# Fitting a minibinder to a bacterial ABM domain-containing protein

How does a binder grip a surface that mixes greasy side chains, charges and exposed backbone? This site on a bacterial ABM domain-containing protein presents all three, across helix, loop and strand. Covering nonpolar atoms generally pays, but polar groups stripped of water need new partners.

Target sequence: MLGAVAELTVKEGSQAEFEKVALELEAAVNANEDGVLFYKLFKVKDATNKYIFMEQYKDAAAVEAHRGFEHFKRLGRAMGPFLDGAPVVTRMDKVS

Starting minibinder, 85 residues: SEIAFVLKNGSLESYFLDQADKYIKRMGIKSPKERRKIRKKLKKLGEKNDRLAERVYKKYGSYESEPSVKILYAEVSWDLFKALS

The two are predicted to dock like this:
């Protein structure tokens, strides 16, 4: 079982536009990806413009499938104009 | 924007390699083979995005116009996100 957190810094003033696209991605992943066990967007407390996707996958095949879905490509690209800086991604294995 | 600043002061290849090195450090990746694999992947994506930036500059005359930023942010952010996810 694999996990990831993706930290996204959003351009000031673009929060609403970013959230619309990112929540559409969240919904599409949960509706269409059987290998995804958890996929949710969080806003960092006490920050104006930082978000985290918290993600959990069955296995490496599920991660690879996620990267190939058309909804991921489309909505991932759509978020780009609202971002400020590179995403910060940490990948992890479940301990047990 | 950070991307326009990078293009004025360096290259997207260097920027992508810096992101690869930050990821390698954050993840504690020790294997020289795995580190070279990650850097090679990010270098190639950076070179691709440098070519995109050149085409964007040729079309719009600036890295900082609204259409320029929109195109470059989408592709740079997507390539980094996918490569590191």

Every structure and binding outcome here is computed, not measured. Each round mutates the working design, the best variant so far.

## Round 1: M27N+K82L

Would M27N+K82L hurt how this binder sticks to the target?

Result: No, it is predicted to help greatly, and both mutations enter the working design. Met27 rested against target Thr90 and Arg91; Asn27 hydrogen-bonds to the backbone of Val89 and Arg91. Leu82 replaces a lysine close to the target's like-charged Lys73 and touches Phe72. Satisfied backbone groups and relieved repulsion may both contribute, but neither mutation is tested alone.

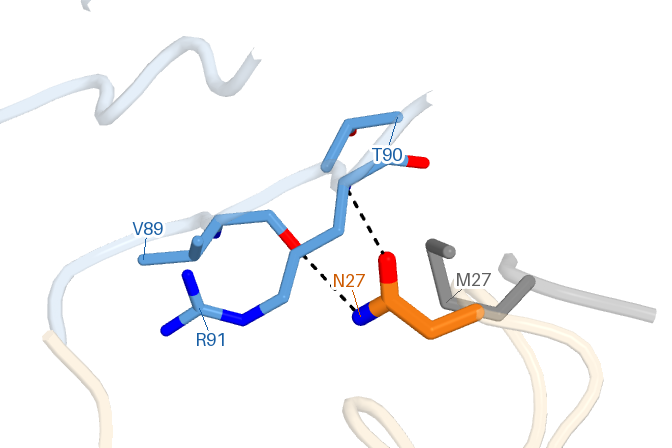
M27N beside target Val89, Thr90 and Arg91, with the old side chain gray, the new orange and target residues blue. Each close-up shows one of several predicted models, with close polar atoms joined by dashes; the text goes by what most predictions agree on, which may be fewer bonds.

## Round 2: S77V+W78N

Does S77V+W78N tend to improve or spoil binding?

Result: It is predicted to do neither, so the working design stays. Val77 gives up serine's hydrogen bond to the target's Leu83 backbone. Asn78 trades tryptophan's broad contact with the target helix for hydrogen bonds to the Arg77 and Gly80 backbone. Gains and losses may cancel.

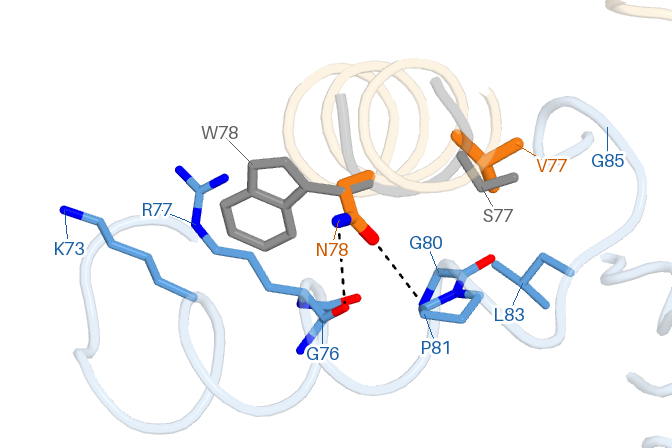
S77V+W78N near target Arg77, Gly80 and Leu83.

## Round 3: F81Q

How does F81Q fare against the working design?

Result: It is predicted to fare worse. Phe81 nestles among target Leu8, Phe72, Gly76, Met79 and Leu83. Gln81 offers only a hydrogen bond to the Gly76 backbone, probably poor compensation for vacating a hydrophobic pocket.

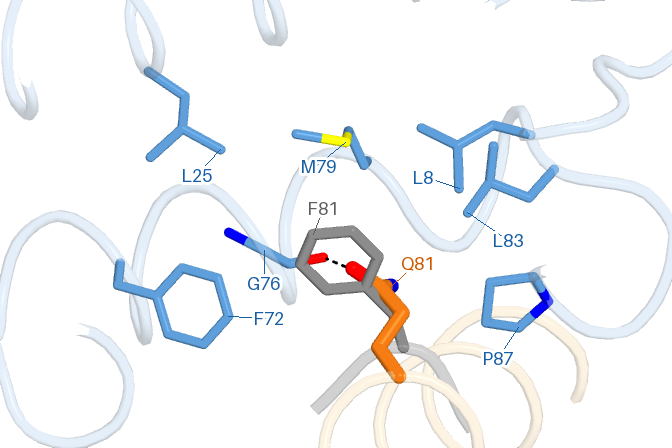
F81Q among target Leu8, Phe72, Gly76 and Met79.

## Round 4: L80W

Is L80W predicted to be the better binder?

Result: No, it is predicted to be far worse. Leu80 touches target Ala86. Trp80 also reaches Gly85 and Pro87, but binder residues 73, 77 and 84 lose contacts with that loop, suggesting that the bulky ring displaces its neighbours.

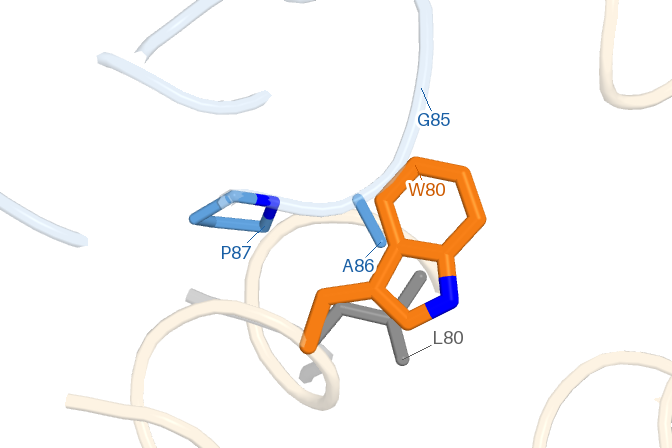
L80W against target Gly85, Ala86 and Pro87.

## Round 5: Y73E

Is binding diminished in the Y73E variant?

Result: Yes, predicted binding is diminished. Tyr73 lies against target Lys11 and Asp84. Glu73 forms a salt bridge with Lys11, while binder Ser77 and Phe81 lose contacts with target Leu83. The charge pair apparently cannot repay those losses.

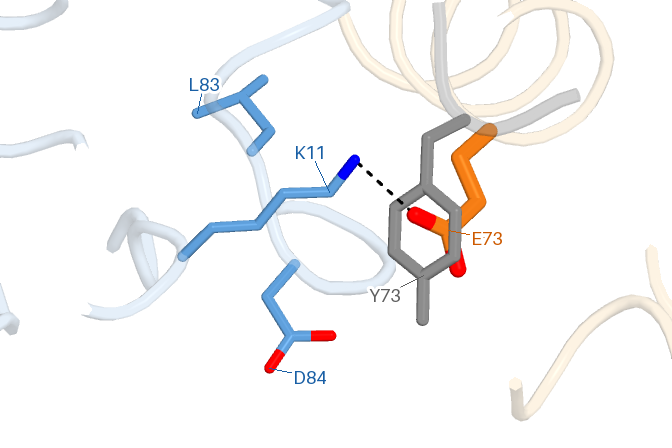
Y73E near target Lys11, Leu83 and Asp84.

## Round 6: S77Y

Would S77Y weaken the binder's hold?

Result: No, it is expected to help, and it joins the working design. Ser77 touched target Gly80 and hydrogen-bonded to the Leu83 backbone. Tyr77 extends across Gly85, Ala86 and Pro87, bonding to the Gly85 backbone instead. A flat ring with a polar tip plausibly suits this loop. The binder also shifts, and its Asn27 loses its strand hydrogen bonds.

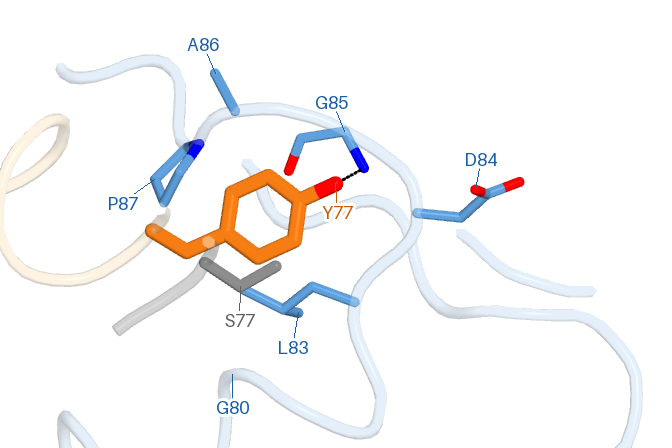
S77Y along target Gly80 and Leu83 through Pro87.

## Round 7: Y77V

Is Y77V likely to improve binding or spoil it?

Result: It is predicted to spoil it badly. Val77 still touches target Gly80 and Leu83 but loses Gly85 through Pro87, including the hydrogen bond. Binder Asn27 regains its strand bonds without rescuing the design, which suggests that tyrosine's reach matters.

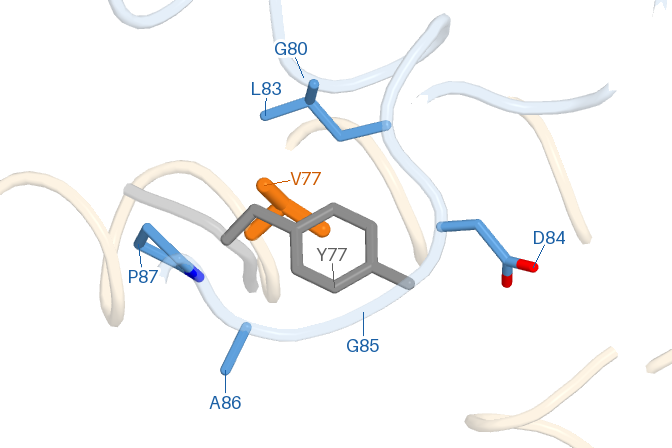
Y77V beside target Gly80, Leu83 and Gly85.

## Round 8: W78Y

How does W78Y compare with the working design?

Result: It fares about equally in the prediction and is not kept. Tyr78 covers the same target residues as Trp78, namely Phe72, Lys73, Gly76 and Arg77, so the two rings seem interchangeable.

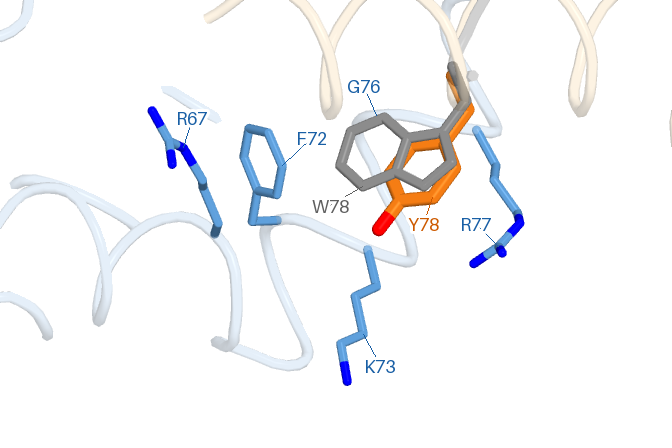
W78Y against target Phe72, Lys73, Gly76 and Arg77.

## Round 9: Q19K+A74N

Is Q19K+A74N predicted to bind better?

Result: No, it is predicted to bind worse. Lys19 touches target Ala86 as glutamine did. Position 74 moves from target Arg77 to Pro81, and binder Tyr77 loses target Gly80. The larger, polar asparagine may fit poorly, though either mutation could be responsible.

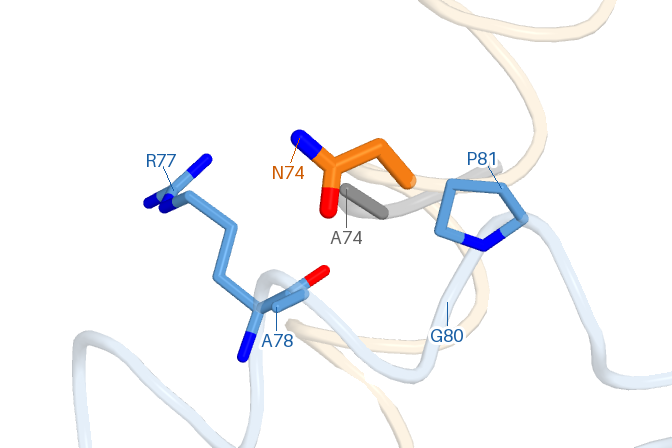
A74N near target Arg77, Gly80 and Pro81.

## Round 10: S85Q

Does S85Q diminish binding?

Result: Yes, modelled binding falls. Ser85 hydrogen-bonds to target Arg67 and, through its own backbone, to Arg91, while touching Val89. Gln85 merely grazes these residues, perhaps because it is too long to seat the binder's end.

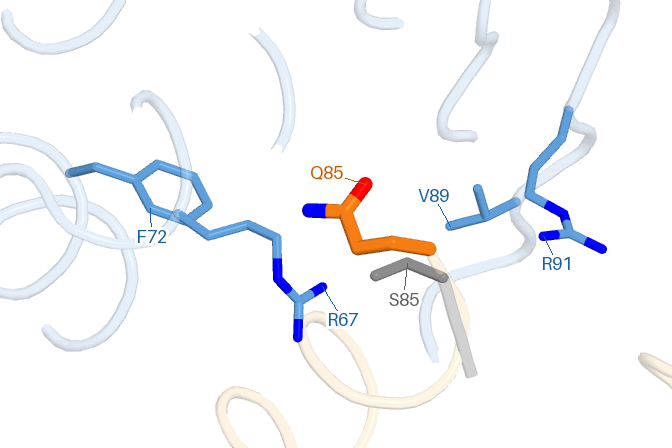
S85Q among target Arg67, Phe72, Val89 and Arg91.

## Round 11: S1M+L84F

Would S1M+L84F hurt binding?

Result: No real effect is predicted, and neither mutation is kept. Before and after, position 1 only skims the target near Asp84, and position 84 near Val89. The added hydrophobic bulk seems to find little to cover.

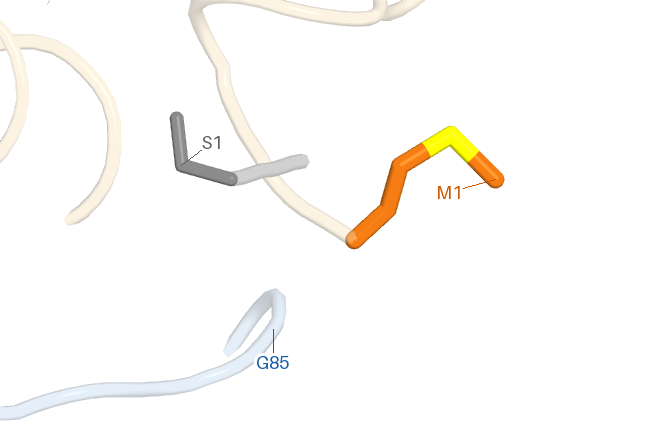
S1M near target Gly85, with the old binder laid onto the new pose.

## Round 12: W78A

Does W78A tend to strengthen or weaken binding?

Result: It is predicted to strengthen it greatly, and it enters the working design. Trp78 spanned target Phe72, Lys73, Gly76 and Arg77; Ala78 touches only Arg77. The binder repositions, its Tyr23 meeting target Val89 and its Asn27 recovering the strand hydrogen bonds. Those bonds also returned with Tyr78, without benefit, so the gain may owe more to a tiny side chain letting the helices settle together.

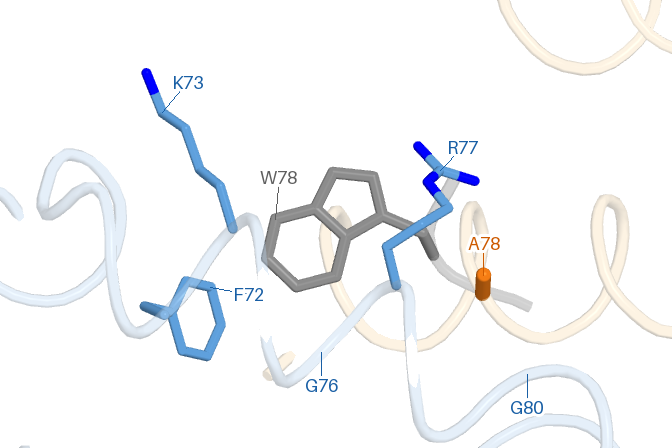
W78A facing target Phe72, Lys73, Gly76 and Arg77.

## Round 13: L84D

How does L84D fare beside the working design?

Result: It is expected to fare worse. Leu84 rests on target Pro87, whereas Asp84 meets Val89; both bond through their backbone to Arg91. Placing a carboxylate against nonpolar surface probably costs more in lost hydration than it returns.

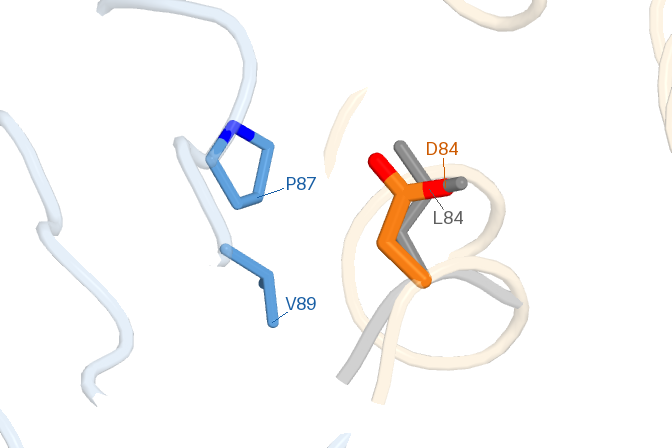
L84D near target Pro87 and Val89.

## Round 14: R36K

Is R36K predicted to make the better binder?

Result: No, it is predicted to be comparable and is set aside. Neither arginine nor lysine at binder position 36 makes lasting contact with the target, and the charge is unchanged.

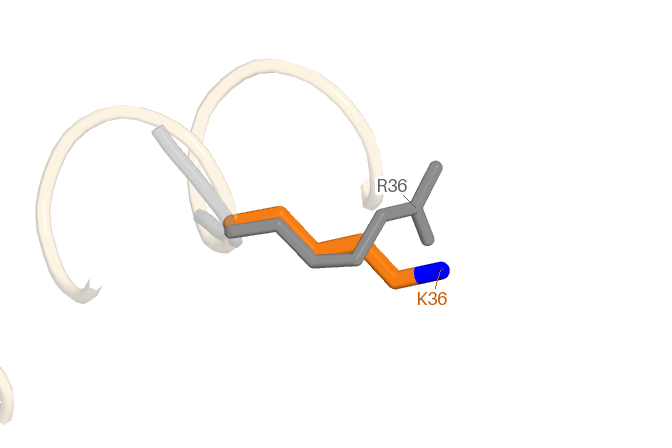
R36K, with no target residue close enough to draw.

## Round 15: Y15F

Is binding reduced by Y15F?

Result: No, predicted binding is about the same, and the working design stands. Tyr15 only brushes target Ala86 and Phe15 has no consistent contact, so the hydroxyl appears dispensable.

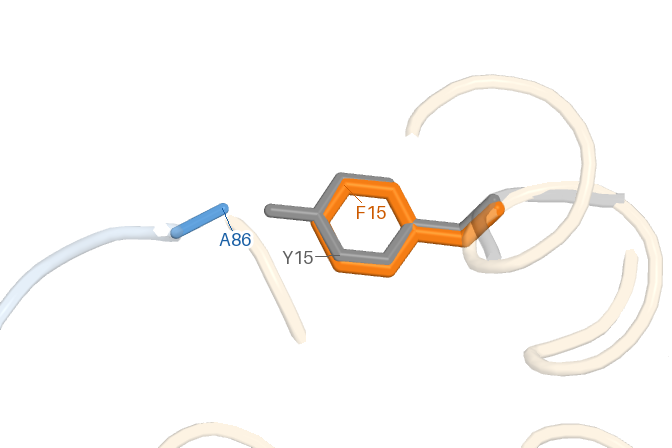
Y15F near target Ala86.

## Round 16: R26H

Would R26H loosen the binder's grip?

Result: No, little effect is expected, and Arg26 stays. Both side chains lie against target Val88 and Thr90. His26 adds a hydrogen bond to Thr90, which may simply replace one to water.

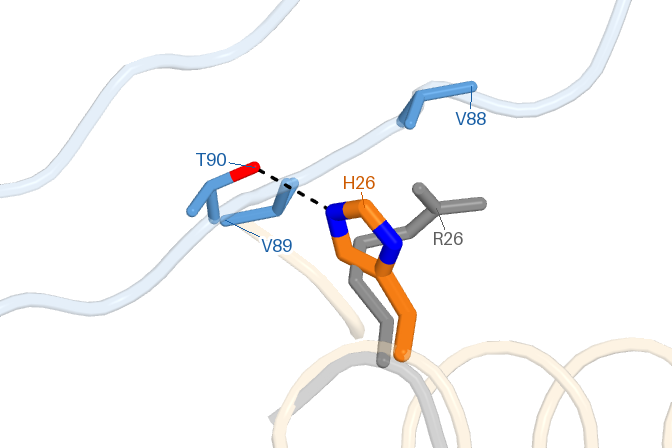
R26H beside target Val88, Val89 and Thr90.

## Round 17: Y23Q+A74L

Should Y23Q+A74L improve or spoil binding?

Result: It is predicted to spoil it severely. Tyr23 leans on target Val89 and hydrogen-bonds to Arg91, while Gln23 scarcely reaches Arg91. Leu74 meets target Pro81 as alanine did, and binder Asp79 loses its salt bridge to target Arg77. Lost strand contact, crowding at position 74 or both could explain the drop.

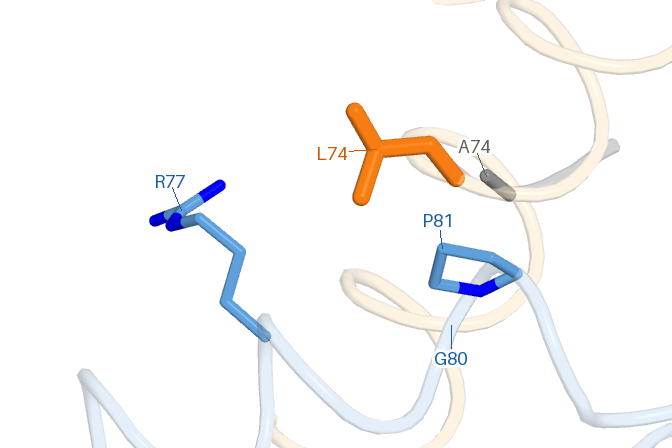
A74L beside target Arg77, Gly80 and Pro81.

## Round 18: A74I+D79W

How does A74I+D79W fare relative to the working design?

Result: It is predicted to fare far worse. Ile74 keeps alanine's contact with target Pro81 but adds branched bulk. Trp79 forfeits aspartate's salt bridge and hardly meets target Arg77. Either change could be costly, and their effects cannot be separated.

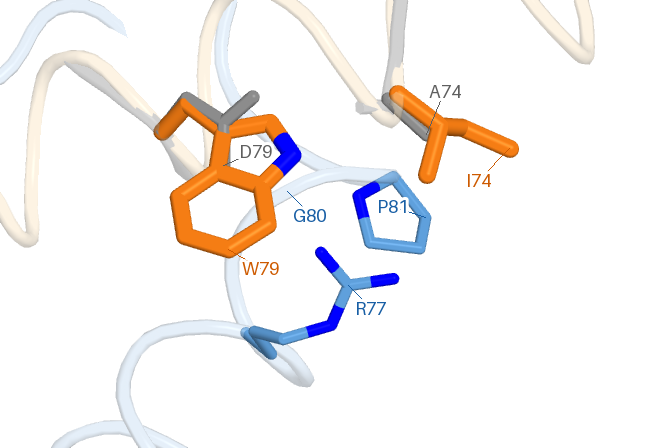
A74I+D79W near target Arg77, Gly80 and Pro81.

## The design with M27N+S77Y+W78A+K82L

The best design overall comes from round 12. It is predicted to bind far better than the start, with a confidently modelled interface.

Final sequence: SEIAFVLKNGSLESYFLDQADKYIKRNGIKSPKERRKIRKKLKKLGEKNDRLAERVYKKYGSYESEPSVKILYAEVYADLFLALS

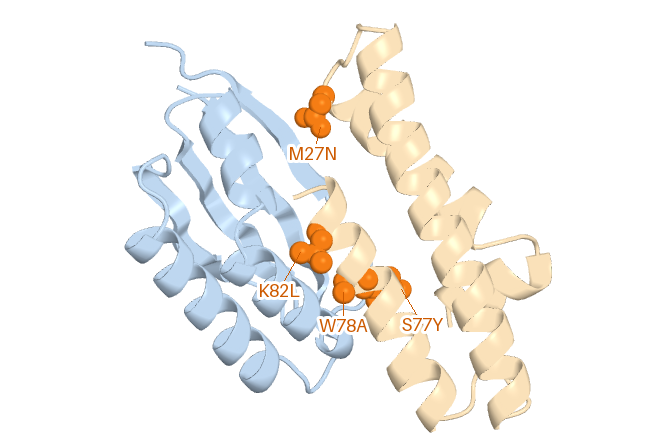
The whole final complex, target pale blue and binder pale orange, with side chains that differ from the start as orange spheres.

## What this target wants

The predictions favor a hydrophobic anchor, binder Phe81, in the pocket lined by target Leu8, Leu25, Phe72 and Met79. They also favor binder Tyr77 along the target loop, small Ala78 against the target helix, and nonpolar residues at binder positions 80 and 84, where leucine serves.

Other preferences rest on paired mutations and are less certain: binder Asn27 and Tyr23 hydrogen-bonding to the target strand, uncharged Leu82 beside target Lys73, acidic Asp79 opposite target Arg77, and small Ala74 against target Pro81.

In the binder, the predictions argue against a polar replacement at 81, tryptophan's bulk at 80, large rings at 78, short side chains at 77, negative charge at 73 or 84, and lengthening Ser85 to glutamine.